Interviewer: The target is an Mss4-like protein from Lipomycetaceae: MAPKQQYAELATPPKEGERNVHKICCPYNNCSSIILSPGMGVLRKRIQIPRSFTDREKHEKEQATSEANNVEKELFWVLGDPFDFDNLGFSKSSSAGVKYLACADCDRGPLGYHDSNFVAEDGGKEFLLSANLVLYQ

The starting binder is a nanobody, numbered sequentially along its chain: EVQLVESGGGLVQAGGSLRLFCAASGFTVSTANIAWLRQAPGKRREWVALIFRDGYKEYAKSVKDRFTISRDNAKNTVSLQMNSLKPEDTAIYFCAKFDPGRRGSPVSWGQGTQVTVSS

Predicted structure:
Amino acid sequence: MAPKQQYAELATPPKEGERNVHKICCPYNNCSSIILSPGMGVLRKRIQIPRSFTDREKHEKEQATSEANNVEKELFWVLGDPFDFDNLGFSKSSSAGVKYLACADCDRGPLGYHDSNFVAEDGGKEFLLSANLVLYQ
Amino acid sequence: EVQLVESGGGLVQAGGSLRLFCAASGFTVSTANIAWLRQAPGKRREWVALIFRDGYKEYAKSVKDRFTISRDNAKNTVSLQMNSLKPEDTAIYFCAKFDPGRRGSPVSWGQGTQVTVSS
Repeated sequence: MAPKQQYAELATPPKEGERNVHKICCPYNNCSSIILSPGMGVLRKRIQIPRSFTDREKHEKEQATSEANNVEKELFWVLGDPFDFDNLGFSKSSSAGVKYLACADCDRGPLGYHDSNFVAEDGGKEFLLSANLVLYQ
Repeated sequence: EVQLVESGGGLVQAGGSLRLFCAASGFTVSTANIAWLRQAPGKRREWVALIFRDGYKEYAKSVKDRFTISRDNAKNTVSLQMNSLKPEDTAIYFCAKFDPGRRGSPVSWGQGTQVTVSS
């Protein structure tokens, strides 16, 4: 079997707008879970994952501060149908309506997020798997 | 053994209402993320409504403001109230448990219940 690689280790890293050509796998030790099969996601830039559980509680109080210029984006595999993931778990929602994605087999994360307040241009919802937090095979 | 059994389907006039029920056994609905999906003839199965274990709800664009998903923990059931029905809502409706440890599909789902909306 080919070894699992990080996004930065790929010889030809996917670019925004491309579908995943690799299987996307759980990054955690002793887990062999496949999170997403080839071809199911589209790579897009979106706002980065909120950092930690503790930051989540502080995040609500600090969101009143307008720091739009400091909002960083990163690459995510975007899906509109959560049933297109092979193995996907969800955290509890924050008060801001954000759920973290996790591996359904080992229950570890975060691997991405779902924002219930976000609506795509076509009116659909988005489930975002971080390109940098997962492994490729 | 996890089982889900759908009921409440039938024939209804456009503009009418139906309530679907999903009876669960082998697990407690409050510990799971439960979804309603539907499949019309010749089309892919699509999600309709989700209720997460923490009570948060999501709806597909096509049914938002017309359908309501609910959970009854005492009866171990999930229901789907469908109002303002349209012929486009005609499909077999399935409930499914979609957490964790499963590849590409919910852990289990029932055989479905037919909803037919006549114009």

All structures here are predicted, and the binding outcomes are computed from them rather than measured.

The first trial is P100F, in the binder's CDR3. What happens?

Designer: P100 rests against target A104. Phenylalanine brings a predicted gain and enters the baseline. The new ring only grazes target L88 and A104, while binder D54 adds a hydrogen bond to target S93. Such light local contacts don't fully explain the improvement.

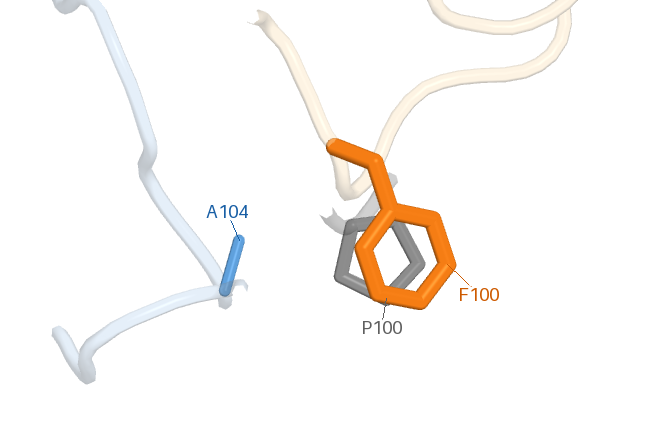
P100F beside target A104, with the old side chain in gray, the new one in orange and the target in blue. Dashes in these pictures mark polar contacts in a single prediction; the description keeps to bonds found in a majority of the models.

Interviewer: What about N33L, in CDR1?

Designer: N33 makes only glancing contact with target F90. The substitution causes a large predicted loss, and the nanobody has no reliable placement on the target. The asparagine may support the binder's loop shape, since its target contact seems too slight to account for this.

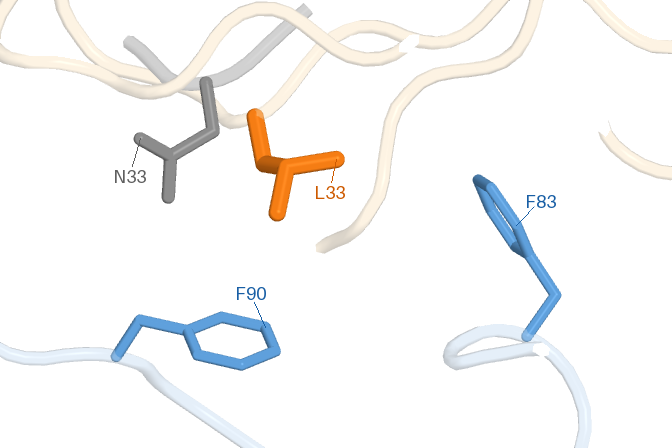
N33L, shown with target F83 and F90.

Interviewer: And reversing a CDR2 charge with D54K?

Designer: D54 forms a salt bridge with target K99 and hydrogen bonds to the side chain and backbone of target S93. Lysine is predicted to destabilize the complex severely. No convincing pose emerges, probably because attraction to K99 turns into repulsion.

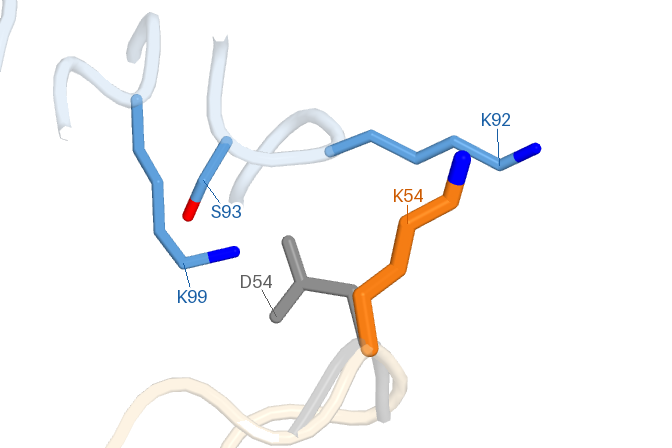
D54K overlaid on the baseline pose, with target K92, S93 and K99.

Interviewer: How does L50P fare, also in CDR2?

Designer: L50 brushes target P82, F83 and F127. The variant is a far poorer predicted binder, with no dependable pose. Proline restricts the backbone and lacks an amide hydrogen, so it may distort the strand leading into CDR2.

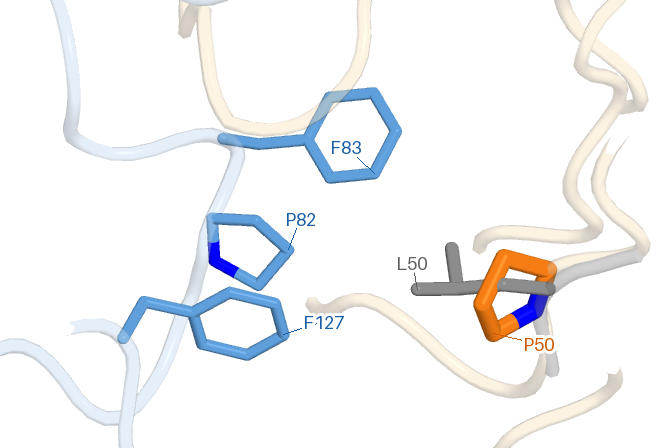
L50P superimposed on the baseline pose, near target P82, F83 and F127.

Interviewer: What does F52V do in that loop?

Designer: F52 lies against target F90 and K99. Valine produces a large predicted loss, leaving the binding arrangement uncertain. A short, branched side chain probably cannot cover the target's aromatic ring and lysine hydrocarbon chain as phenylalanine does.

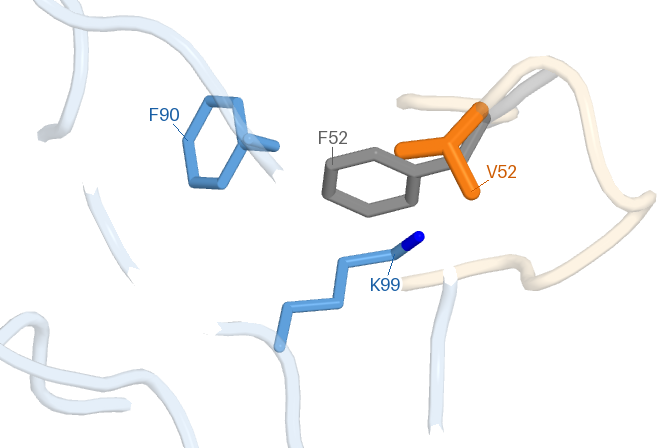
F52V laid onto the baseline pose, with target F90 and K99.

Interviewer: Suppose D54R comes together with R102A in CDR3?

Designer: D54 holds target S93 and K99, while R102 skims target D86, N87 and D105. The pair is predicted to destabilize the complex greatly, and no credible pose results. Another positive charge facing K99 is a plausible cause, though the effect of R102A can't be separated.

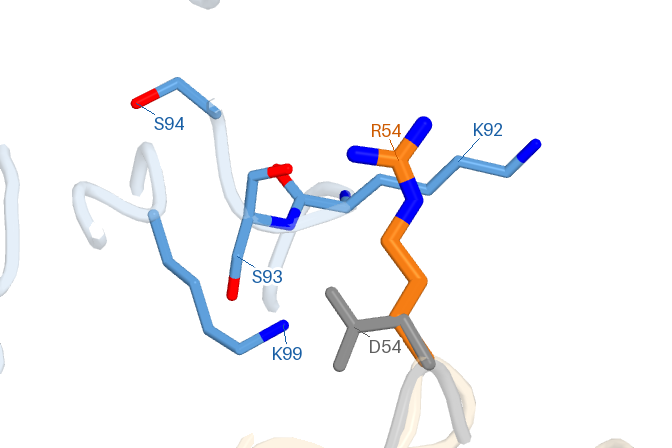
D54R on the baseline pose, among target K92, S93, S94 and K99.

Interviewer: And D54S with G101R?

Designer: D54 has those same partners, and G101 in CDR3 lightly touches target N87. This is a much poorer predicted binder, without a trustworthy placement. Serine cannot keep the salt bridge, and arginine may crowd the space around the former glycine. Either could be responsible.

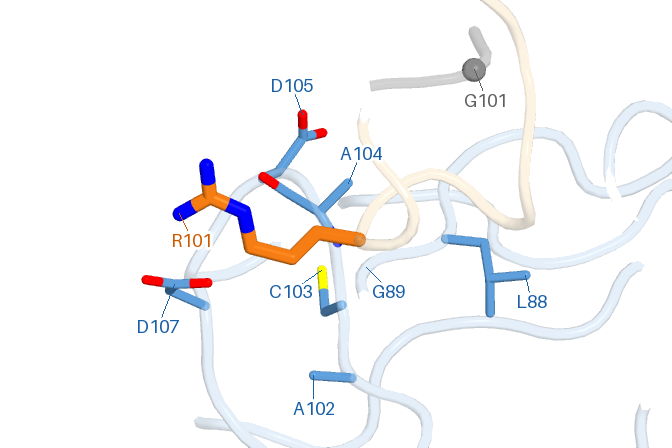
G101R overlaid on the baseline pose, with target residues including L88, G89, A104 and D105.

Interviewer: What comes of R53D plus E58D, both in CDR2?

Designer: R53 has no consistent target partner. E58 hydrogen bonds to target H114, leans on S116 and K125, and forms a salt bridge with that lysine. Together the substitutions give a predicted gain, and both are carried forward.

D58 keeps the glutamate's partners, while D53 meets target K92 and pairs with K99. Binder W47, L50 and F52 gain packing against target K125, F127 and H114, respectively, although binder D54 loses its hydrogen bonds to target S93. Added negative charge plausibly suits this lysine-rich surface, but neither substitution can take the credit alone.

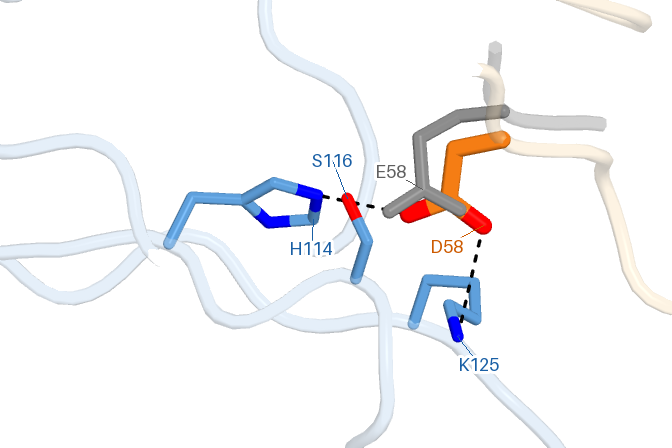
E58D with target H114, S116 and K125.

Interviewer: Staying in CDR2, what about Y56H?

Designer: Y56 sits against target G97. Predicted binding is about the same with histidine, so the baseline keeps tyrosine. H56 contacts target G97 and S116. Hydrogen bonds appear from the binder's W47 backbone to target D81 and from binder D58 to target S116, and binder K61 forms a salt bridge with target D122. The smaller ring seems an adequate substitute here, though the added contacts bring no clear benefit.

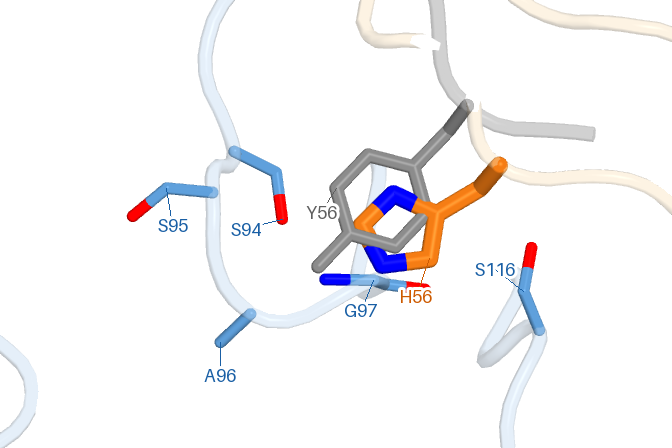
Y56H beside target S94, S95, A96, G97 and S116.

Interviewer: How does the combination of D54L and G101P turn out?

Designer: D54 now hydrogen bonds to the backbone of target S94 and still pairs with K99. G101 grazes target D86, N87, A104 and D105. The predicted loss is large, and the complex has no well-defined arrangement. Leucine removes the charge and proline stiffens a flexible position, so both may contribute.

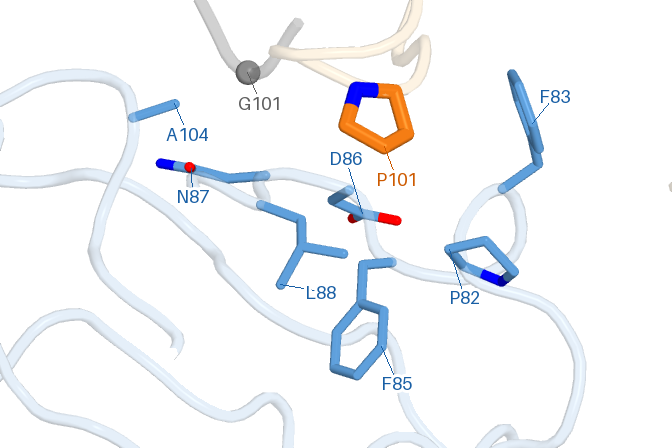
G101P placed on the baseline pose, with target residues including D86, N87, L88 and A104.

Interviewer: What happens with F98R, in CDR3?

Designer: F98 nestles against target F83 and F90. Arginine makes a poorer predicted binder. It only just reaches target L88, although binder D58 gains a hydrogen bond to target S116. A charged group is probably ill suited to this hydrophobic patch.

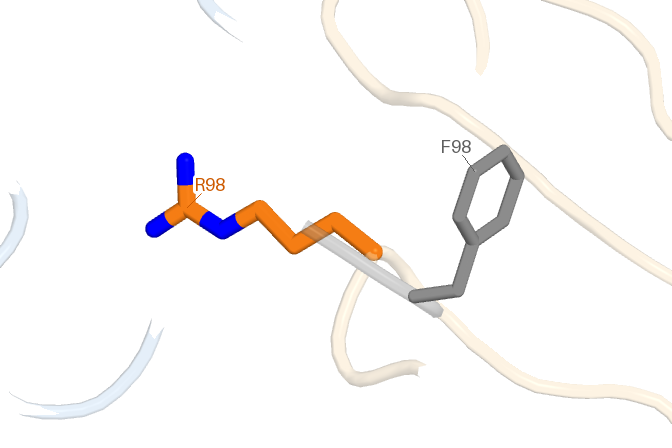
F98R, with the earlier binder laid onto the variant's pose.

Interviewer: And F52W, back in CDR2?

Designer: F52 currently contacts target F90, K99 and H114. Tryptophan is predicted to stabilize the complex and joins the baseline. It keeps those partners and reaches target F127 as the pose shifts.

The backbones of binder W47 and R102 gain hydrogen bonds to target D81 and D107, respectively, and binder D58 gains one to target S116. Binder D53 loses its salt bridge to target K99, and binder F100 its packing against target F83. Taken with the valine result, this suggests that a broad aromatic surface suits position 52.

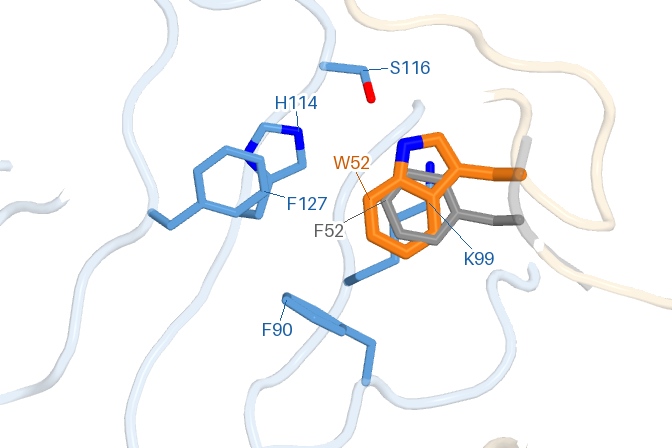
F52W among target F90, K99, H114, S116 and F127.

Interviewer: What does K57D do in the same loop?

Designer: K57 has marginal contact with target S116. The prediction is essentially unchanged, and the baseline stands. Aspartate touches S116 just as lightly, while binder W52 loses its packing with target F127. Position 57 may be too peripheral for charge to matter.

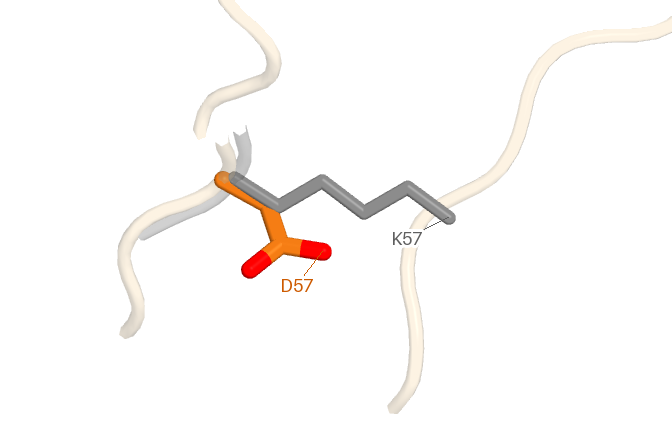
K57D, with no target residue near enough to be drawn.

Interviewer: How about Y56H paired with R103N in CDR3?

Designer: Y56 now covers target A96, G97 and S116, and R103 brushes target A104 and D105. The result is a predicted loss. H56 retains only S116, while N103 settles against A104. Binder D58 loses packing with target S116, and the binder's R102 backbone loses its hydrogen bond to target D107. Reduced coverage could matter, but Y56H was neutral on an earlier baseline, so the cause remains unresolved.

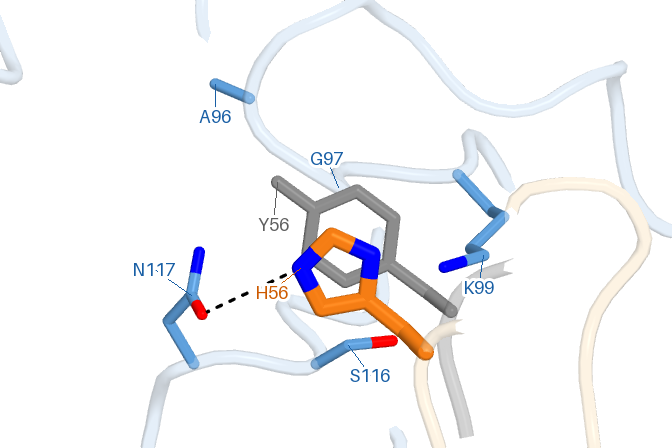
Y56H with target A96, G97, K99, S116 and N117.

Interviewer: And K57T?

Designer: The lysine, as before, scarcely reaches target S116. Threonine leaves predicted binding about level and isn't kept. It makes the same faint contact, which again suggests that this side chain contributes little.

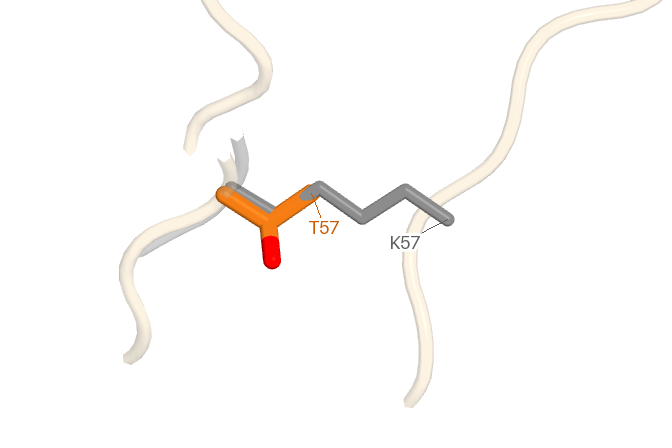
K57T, with no target residue close enough to appear.

Interviewer: What is the effect of F98A, in CDR3?

Designer: In this baseline, F98 presses against target F83. Alanine makes a better predicted binder and is retained. It still contacts F83, and binder F100 regains its packing there, while binder K64 meets target V119. The backbone hydrogen bonds from binder W47 and R102 disappear, as does the packing of binder W52 against target F127. A small nonpolar residue may leave F100 room to settle, without the bulk and charge that arginine brings.

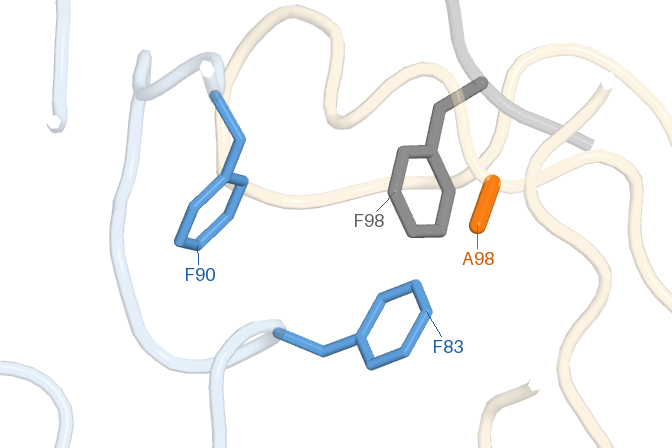
F98A beside target F83 and F90.

Interviewer: What about D53R with Y56V, in CDR2?

Designer: D53 lightly contacts target K92, S93 and K99, while Y56 lies across target A96, G97 and S116. The combination is predicted to destabilize the complex. R53 finds no lasting partner, and V56 merely skims target S93 and S116. Binder D54 trades packing for hydrogen bonds at S93, binder W52 loses its packing with target H114, and binder D58 loses its hydrogen bond to S116. Positive charge near the target's lysines, the missing ring, or both could explain the loss.

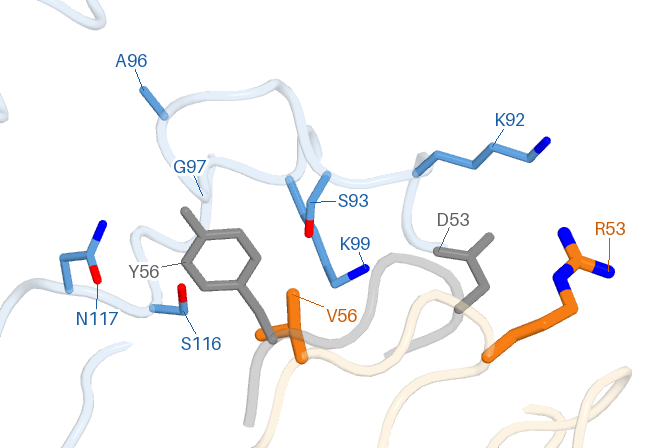
Y56V and D53R, with target residues including K92, S93, A96, G97, K99 and S116.

Interviewer: Which design comes out best overall?

Designer: The one carrying F52W, R53D, E58D, F98A and P100F. It is a far better predicted binder than the starting nanobody, with a confidently modelled interface. Its sequence is: EVQLVESGGGLVQAGGSLRLFCAASGFTVSTANIAWLRQAPGKRREWVALIWDDGYKDYAKSVKDRFTISRDNAKNTVSLQMNSLKPEDTAIYFCAKADFGRRGSPVSWGQGTQVTVSS

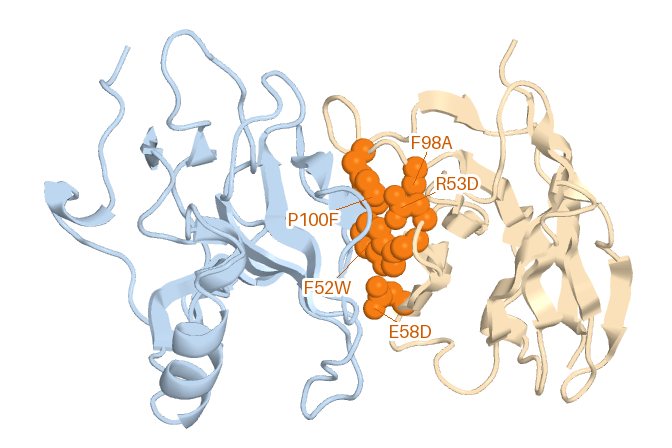
The whole final complex, with the target in pale blue, the binder in pale orange and the substituted side chains as orange spheres.

Interviewer: So what does this target want from a binder?

Designer: The predictions favor nonpolar cover for target P82, F83 and F90. Binder A35, L37, W47, A98 and F100 provide it, with a small residue at 98 preferred alongside the ring at 100. In CDR2, they favor a large aromatic at 52 against target F90, K99 and H114, and probably a ring at 56 over target A96, G97 and S116.

Around that packing, they favor complementary charges: binder D54 with target K99, and binder D58 with target K125, supported by hydrogen bonds to target H114 and S116. The binder's framework adds salt bridges from R44 and K61 to target D84 and D122, respectively. Aspartate at binder position 53 may help, while 57 tolerates varied polar residues.

They disfavor leucine at binder position 33, proline at 50, valine at 52 and arginine at 98. Every variant that replaces D54 shows a large predicted loss, though only lysine appears there without a second substitution, so the predictions favor keeping that acid opposite target K99.